User: The target is peptidyl-tRNA hydrolase.

Target sequence: MEDLQFKQALVVRLDLKMGRGKIAVQCSHAAVAAAEEARTGHYPWWKGWINEGQRKVALKVPTFGELAKLEKAARALRLPVYLVRDMGLTQVPPGSPTCLGIGPAPAASLDSLTGDLSLL

Starting nanobody: EVQLVESGGGTVQPGGSLRLSCEVSGTIFRIRGVGWDRQAPGKQRELVATIFNSGYTRYADSVKGRFAISRDKDKNTVYLEMNNLKPEDTAVYYCDVVWRDLVTKSLDLSWGQGTQVTVSS

The two are predicted to dock like this:
């Protein structure tokens, strides 16, 4: 039995205090959009992840500042990445960043950036 | 904080070789990944090579087979070996370092001022 080689990280900022349903929708958006980035820009990673069952981890950070640092780091290392913005949240300004999708990518590469983050 | 010292640039004839170095120094930190980017005049900055702390490497198609990225963990130094250089490799090369502060646990990105590589006949 081989270990899974790929995964995707879905990182939620906690300071917006989103409800469970909103978090689910934002993470779903992040997963699809980041996967599309991988499919068009990192096809072997995307294909490997699809073949392994699309493993995902849901993680959290306390603020937008930490989310932004992760996005910048992921882009600098050319990982597939997508920052979700919500246009209709009742408790936040329109267009606020809510969730960051990173990957699919080699699991060890994602762990380099997200390995110290807490599970959601 | 970390400091980066980039070196190894210069002028070389086509077919020549250069080795770029990126030496990272600071207190109580850990490198998580390093990217070498380049930017030629009037062009967008593009990825050349990436190495993660796991040892995983990635190369742009235009340099695959000619360039090799490696890391010396004992010295916190990352190298880019550039072989069979071509005029289109002429650019300013930047080392981008993703690092974790081991005291605050913050993940940060730092980069240098760049080093010029010129390939001319």
């Amino acid at each position: 039995m081989e270990d899974l080689q790929f995964k995707q990280a879905l990182v939620v900022r906690l300071d917006l205090k989103m409800g469970r349903g909103k978090i689910a929708v934002q993470c779903s958006h992040a997963a699809v959009a980041a996967a599309e980035e991988a499919r068009t820009g990192h096809y072997p990673w995307w294909k490997g992840w699809i073949n392994e069952g699309q493993r995902k981890v849901a993680l959290k950070v306390p603020t937008f500042g930490e989310l932004a640092k992760l996005e910048k780091a992921a882009r600098a290392l050319r990982l597939p990445v997508y920052l979700v913005r919500d246009m209709g949240l009742t408790q936040v300004p329109p267009g606020s960043p809510t969730c960051l999708g990173i990957g699919p990518a080699p699991a060890a590469s994602l762990d380099s950036l997200t390995g110290d983050l807490s599970l959601l | 904080e970390v400091q980066l010292v980039e070196s190894g640039g210069g002028t070389v004839q086509p077919g020549g070789s250069l080795r770029l170095s990126c030496e990272v120094s600071g207190t109580i930190f850990r490198i998580r990944g390093v990217g070498w980017d380049r930017q030629a005049p009037g062009k967008q900055r593009e990825l050349v090579a990436t190495i993660f702390n796991s040892g995983y490497t990635r190369y742009a198609d235009s340099v695959k087979g000619r360039f090799a990225i490696s890391r010396d963990k004992d010295k916190n130094t990352v190298y880019l070996e550039m072989n069979n250089l071509k005029p289109e490799d002429t650019a300013v090369y930047y080392c981008d370092v993703v690092w974790r502060d081991l005291v605050t646990k913050s993940l940060d990105l730092s980069w240098g001022q760049g080093t010029q590589v010129t390939v001319s006949s």

Every structure discussed here, and every gain, loss or lack of change in binding, is computed rather than measured.

What does Arg58Leu, in the binder's CDR2, do?

Advisor: Computed binding goes up, and this variant becomes the incumbent. Arg58 lies against the target's His42 and Trp45, with hydrogen bonds to His42 and the backbone of target Arg78. Leucine gives up those bonds but rests against all three residues. In the binder's framework, Leu47 gains a backbone hydrogen bond to Arg78, while Asp37 loses its salt bridge to it. Nonpolar contact appears to be enough at position 58.

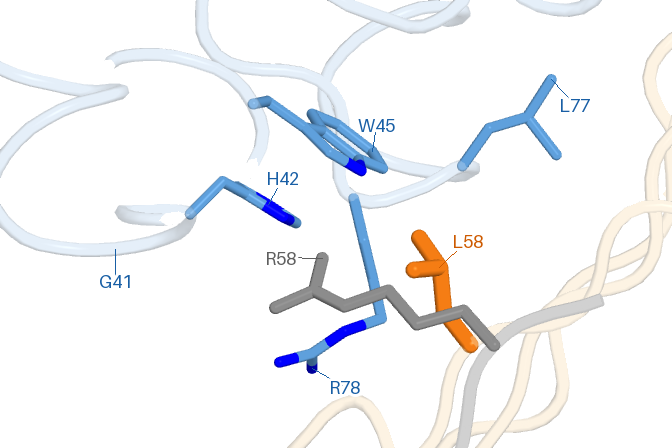
Arg58Leu beside target His42, Trp45 and Arg78, with the old side chain in gray, the new one in orange and target residues in blue. Throughout, dashed lines are the polar contacts of just the one model drawn; a bond that most other predictions lack is treated as absent in the text.

User: With Leu58 in place, what about Gly35Arg + Arg100Leu + Leu109Lys?

Advisor: Predicted binding is far weaker. In CDR1, Arg35 hydrogen-bonds to the backbone of target Ala76 but brings its positive charge near target Arg78. In CDR3, Leu100 trades a salt bridge with target Asp116 for contact with Lys69, and Lys109 loses leucine's contacts with target Lys72 and Ala76. The whole binder also shifts. Repulsion and lost contacts could both contribute, and no single mutation can be blamed.

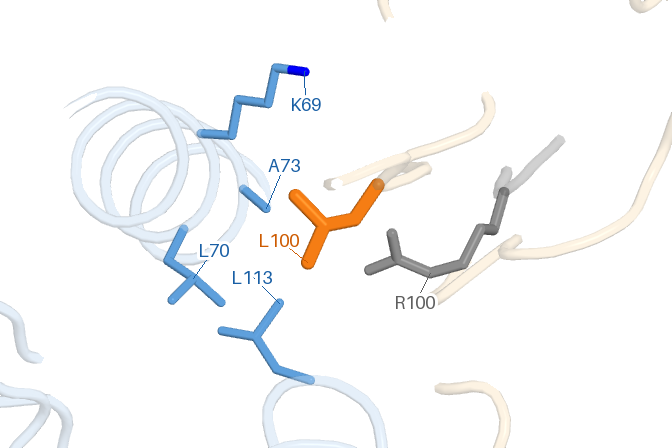
Arg100Leu near target Lys69, Leu70, Ala73 and Leu113, with the old binder superimposed on the new pose.

User: How does Phe52Leu in CDR2 fare?

Advisor: It is a much poorer predicted binder. Phe52 sits against the target's Leu77, Leu79 and Ser109. The smaller leucine no longer reaches Leu79, and the binder's Asn53 loses its hydrogen bond to target Ser112. Despite new contacts elsewhere, the flat ring probably fits this surface better than a branched chain.

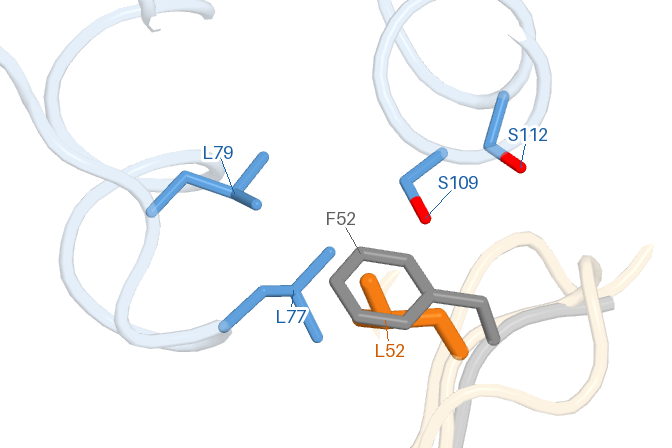
Phe52Leu with target Leu77, Leu79, Ser109 and Ser112.

User: And Val98Ile in CDR3?

Advisor: Computed binding goes down sharply. Val98 nestles against Ala73 and Leu77 on a target helix. With isoleucine, the binder cannot be placed reliably, so there are no new contacts to interpret. Crowding by the extra carbon in these surroundings is only a guess.

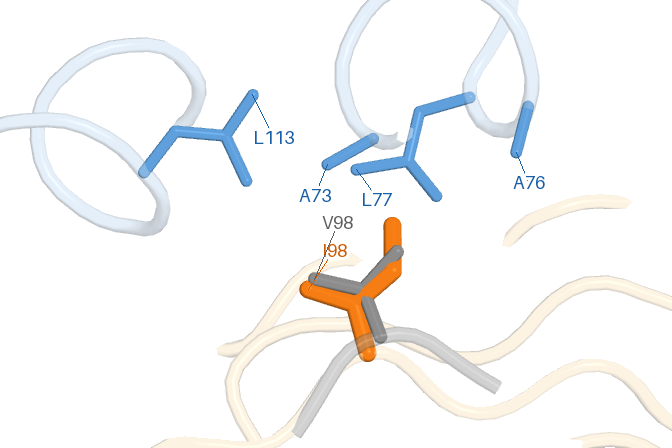
Val98Ile near target Ala73, Ala76, Leu77 and Leu113.

User: What happens with Lys105Gly, also in CDR3?

Advisor: Predicted binding is essentially unchanged, so the incumbent keeps Lys105. Neither residue makes lasting contact with the target, which probably explains why removing the side chain matters so little.

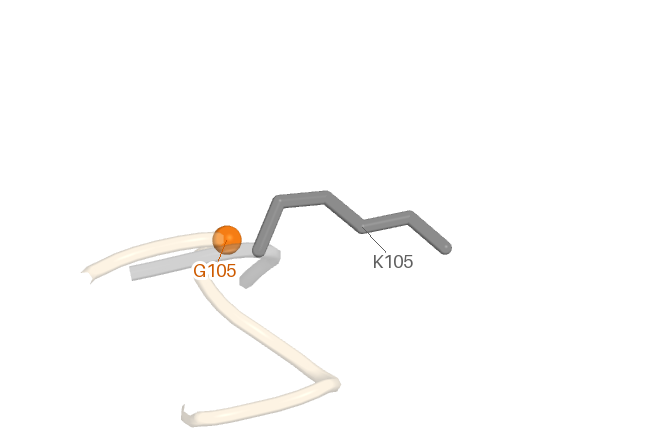
Lys105Gly, with no target residue close enough to be drawn.

User: What comes of Arg32Lys + Gly33Ala + Val98Ile?

Advisor: This variant is a better predicted binder, and all three mutations join Leu58 in the incumbent. In CDR1, Lys32 forms a salt bridge with target Asp116, replacing arginine's contacts with Ser112, while Ala33, like glycine, only grazes target Leu77. Ile98 keeps valine's contacts with target Ala73 and Leu77 and adds Leu113. Among other adjustments, the salt bridge from binder Asp37 to target Arg78 returns.

Since Val98Ile alone does so badly, its effect seems to depend on the accompanying CDR1 changes. The credit belongs to the combination.

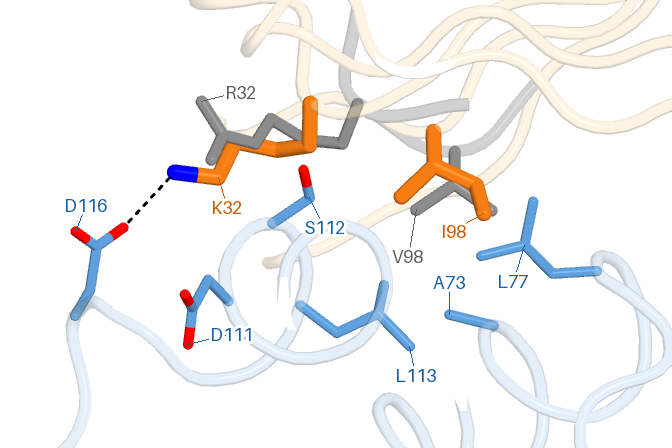
Val98Ile and Arg32Lys with target Ala73, Leu77, Ser112, Leu113 and Asp116.

User: From there, what does Ala33Val do?

Advisor: Computed binding stays about level, and Ala33 remains. The larger valine makes real contact with target Leu77, but the binder's Phe52 loses its own contact with that residue. One nonpolar contact may simply be replacing another.

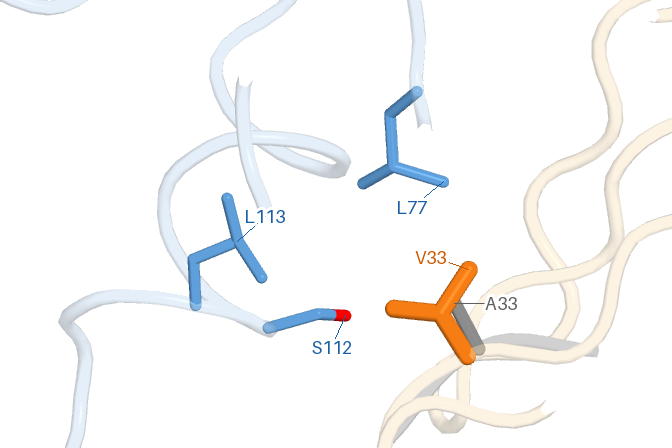
Ala33Val beside target Leu77, Ser112 and Leu113.

User: How about Lys32Leu + Leu58Phe + Leu107Asp?

Advisor: Predicted binding is much weaker. In the incumbent, Lys32 pairs with target Asp116, Leu58 leans on target Trp45, and Leu107 in CDR3 meets target Leu70. The variant has no dependable bound arrangement. Putting a charged aspartate against a leucine is plausibly costly, but that cannot be separated from the other two mutations.

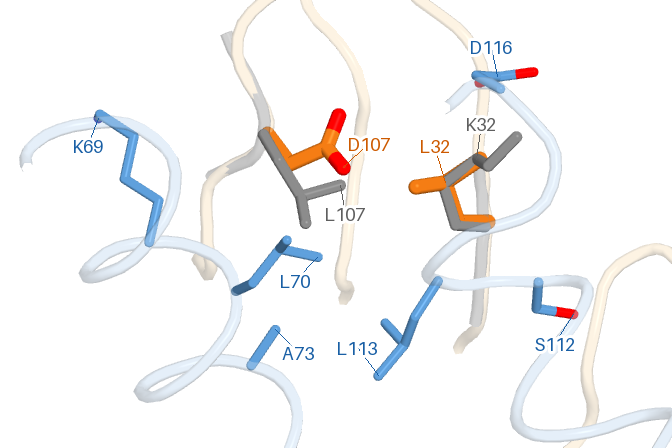
Leu107Asp and Lys32Leu near target Lys69, Leu70, Leu113 and Asp116, with the variant superimposed on the earlier design's pose.

User: What is the effect of Phe52Lys?

Advisor: Computed binding goes down steeply. The incumbent's ring covers the target's Leu77, Ser109 and Ser112, whereas the lysine variant yields no trustworthy model of the complex. A flexible, charged chain is presumably ill suited to replace a broad nonpolar face here.

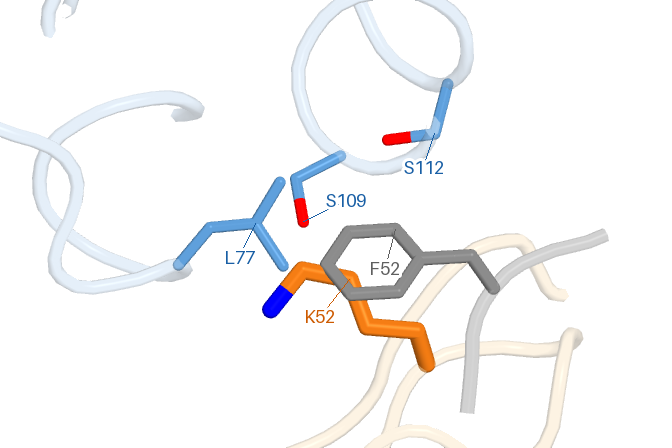
Phe52Lys with target Leu77, Ser109 and Ser112.

User: And Asp108Tyr, in CDR3?

Advisor: It is about as good a predicted binder as the incumbent, which retains Asp108. Aspartate forms a salt bridge with target Lys69, and tyrosine lies against that lysine instead. Binder Ser106 gains a hydrogen bond to target Glu66, while binder Leu107 loses touch with Leu70. These exchanges appear to cancel out.

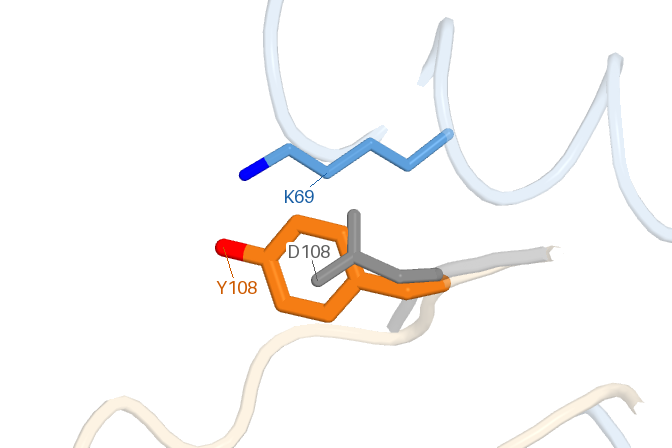
Asp108Tyr beside target Lys69.

User: What does Phe52Tyr + Leu58Trp + Leu107Arg give?

Advisor: A far poorer predicted binder. The original residues meet nonpolar target side chains: Phe52 at Leu77, Leu58 at Trp45 and Leu107 at Leu70. The replacements add a hydroxyl, bulk and a charge, respectively. Any of these might disturb the fit, but the variant's placement is too uncertain to say which.

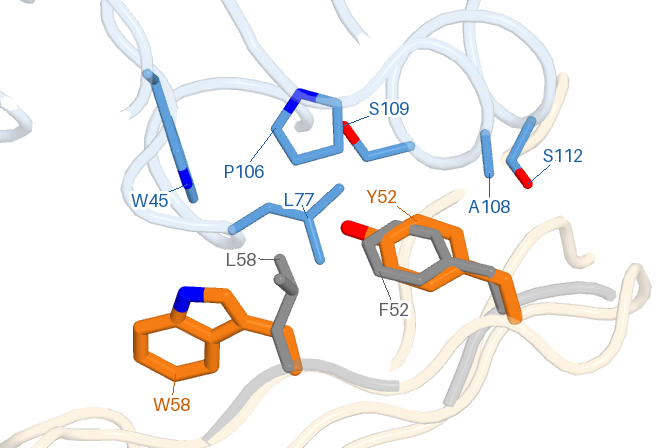
Phe52Tyr and Leu58Trp near target Trp45, Leu77, Pro106 and Ser109, with the variant overlaid on the earlier design's pose.

User: How does Thr50Leu in CDR2 compare?

Advisor: Predicted binding weakens greatly. Both residues touch target Leu77, but with leucine the binder loses Asn53's hydrogen bond to target Ser112 and Tyr56's contact with target Ala108. Binder Ala33 and Ser54 pick up contacts, so the size of the drop is not fully explained. The larger side chain may unsettle how CDR2 sits.

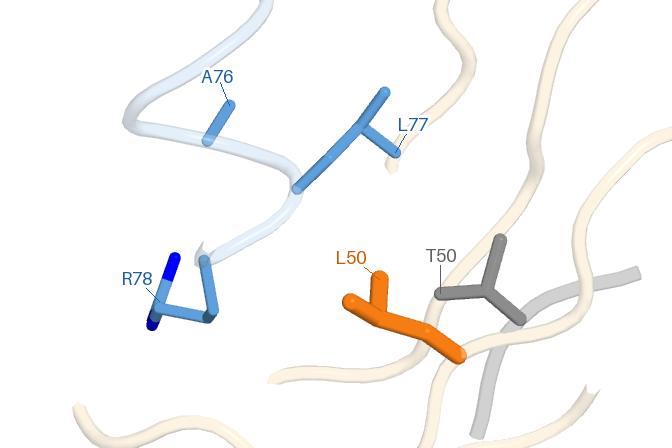
Thr50Leu next to target Ala76, Leu77 and Arg78.

User: What about Ser54Trp in the same loop?

Advisor: Computed binding goes down. Serine only brushes target Ala108, and tryptophan, for all its size, merely skims Ala108, Asp111 and Ser112. It likely leaves a large ring exposed beside a fairly polar patch with little gained in return.

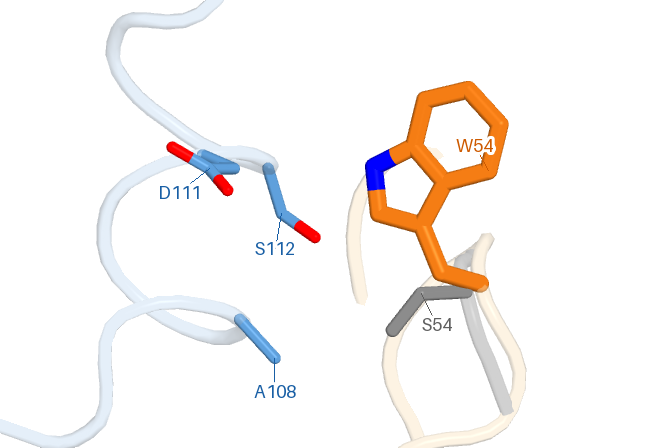
Ser54Trp near target Ala108, Asp111 and Ser112.

User: What does Lys32Leu do by itself?

Advisor: There is no real change in predicted binding, and Lys32 stays. Leucine loses the salt bridge to target Asp116 and makes only glancing contact with Ser112 and Leu113. The binder's Arg30 pairs with Asp116 instead, which may compensate. This suggests that the earlier loss with Lys32Leu + Leu58Phe + Leu107Asp involves at least one of the other two mutations.

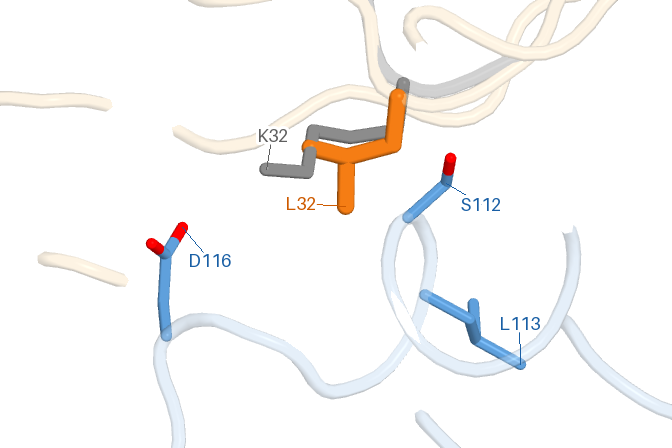
Lys32Leu with target Ser112, Leu113 and Asp116.

User: And Tyr56Thr in CDR2?

Advisor: The variant is a poorer predicted binder. Tyrosine spans the target's Pro106 and Ala108, while the shorter threonine reaches only Ala108. Aromatic rings often stack well against proline, so losing that contact is a likely cause.

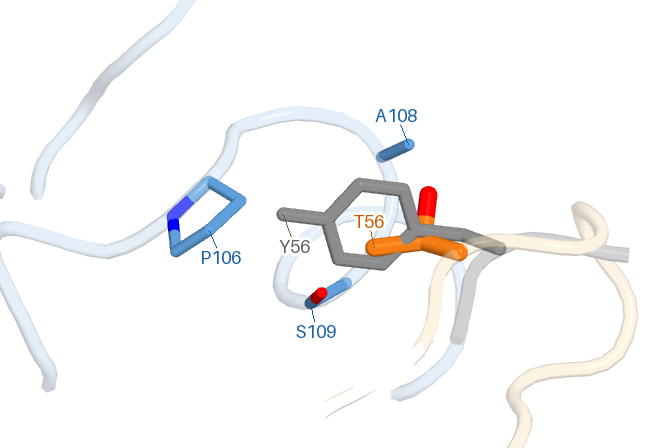
Tyr56Thr beside target Pro106, Ala108 and Ser109.

User: How does Tyr56Glu fare?

Advisor: Against the incumbent, predicted binding is far weaker. Glutamate hardly engages the target's Pro106, Ala108 or Ser109, so neither of tyrosine's firm contacts survives. A charge that prefers water seems a bad match for this largely nonpolar spot.

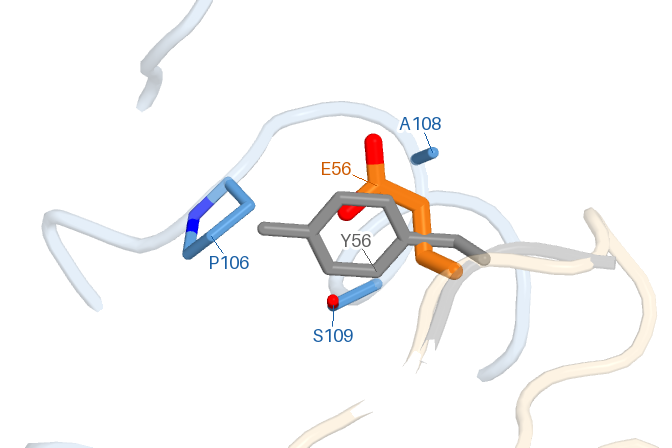
Tyr56Glu beside target Pro106, Ala108 and Ser109.

User: What happens with Ser54Asn?

Advisor: Predicted binding is stronger, and Asn54 enters the incumbent. Where serine scarcely reaches target Ala108, asparagine hydrogen-bonds to its backbone. The binder's Lys32 also gains hydrogen bonds with target Ser112 and contact with Leu113. Taken with the tryptophan result, this suggests that the site rewards a polar group of suitable reach more than bulk.

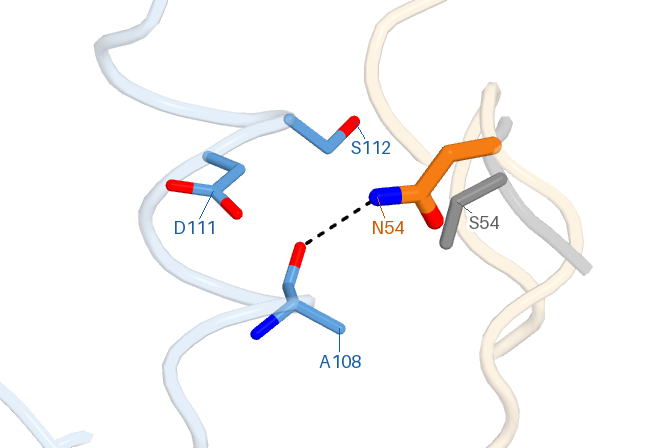
Ser54Asn near target Ala108, Asp111 and Ser112.

User: With Asn54 included, what does Leu58Val do?

Advisor: Computed binding goes down, so Leu58 is kept. Leucine rests on target Trp45, but valine, a carbon shorter, holds no consistent contact with the target. Binder Tyr56 also loses its contact with target Ser109. Being nonpolar apparently helps here only if the side chain can reach the tryptophan.

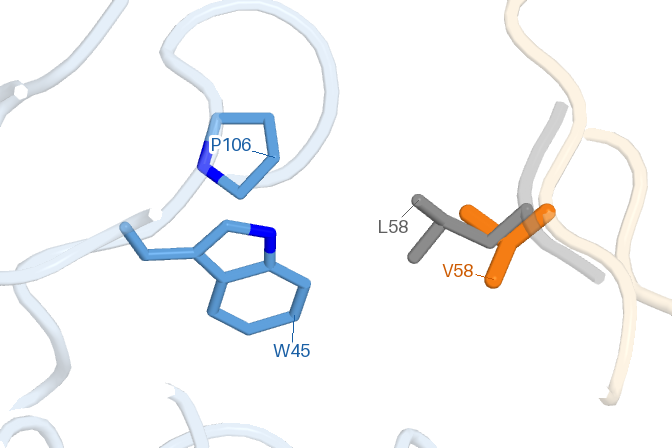
Leu58Val with target Trp45 and Pro106.

User: Which design is best overall, and what does this target want from a binder?

Advisor: The best carries Arg32Lys + Gly33Ala + Ser54Asn + Arg58Leu + Val98Ile. It is a far better predicted binder than the starting nanobody, and its interface is modelled with confidence.

Final sequence: EVQLVESGGGTVQPGGSLRLSCEVSGTIFRIKAVGWDRQAPGKQRELVATIFNNGYTLYADSVKGRFAISRDKDKNTVYLEMNNLKPEDTAVYYCDVIWRDLVTKSLDLSWGQGTQVTVSS

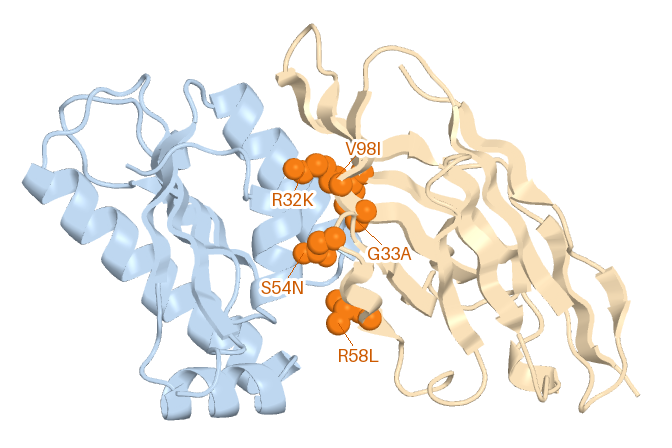
The whole final complex, with the target in pale blue, the binder in pale orange and side chains that differ from the start as orange spheres.

The predictions favor a closely fitted, mostly nonpolar core around target Leu77, made by the binder's Thr50, Phe52 and Ile98, with isoleucine favored only alongside Lys32 and Ala33. Binder Leu107 and Leu109 extend this surface to target Leu70 and Ala76. In CDR2, they favor an aromatic ring at 56 against target Pro106, a leucine at 58 that reaches target Trp45, and a modest polar side chain at 54 that bonds to the backbone of target Ala108.

Around the core, the modelled charges are complementary: binder Lys32 and Arg100 meet target Asp116, Arg100 also meets Glu66, and binder Asp37 and Asp108 pair with target Arg78 and Lys69. The bridges from 32 and 108 can each be traded for other contacts at little predicted cost, and position 105 tolerates glycine.

The predictions argue against replacing the rings at 52 and 56 with smaller or charged side chains, adding bulk at 50 or a large ring at 54, and shortening Leu58. Charges at 35, 107 and 109 also look risky, although that evidence comes only from combined mutations.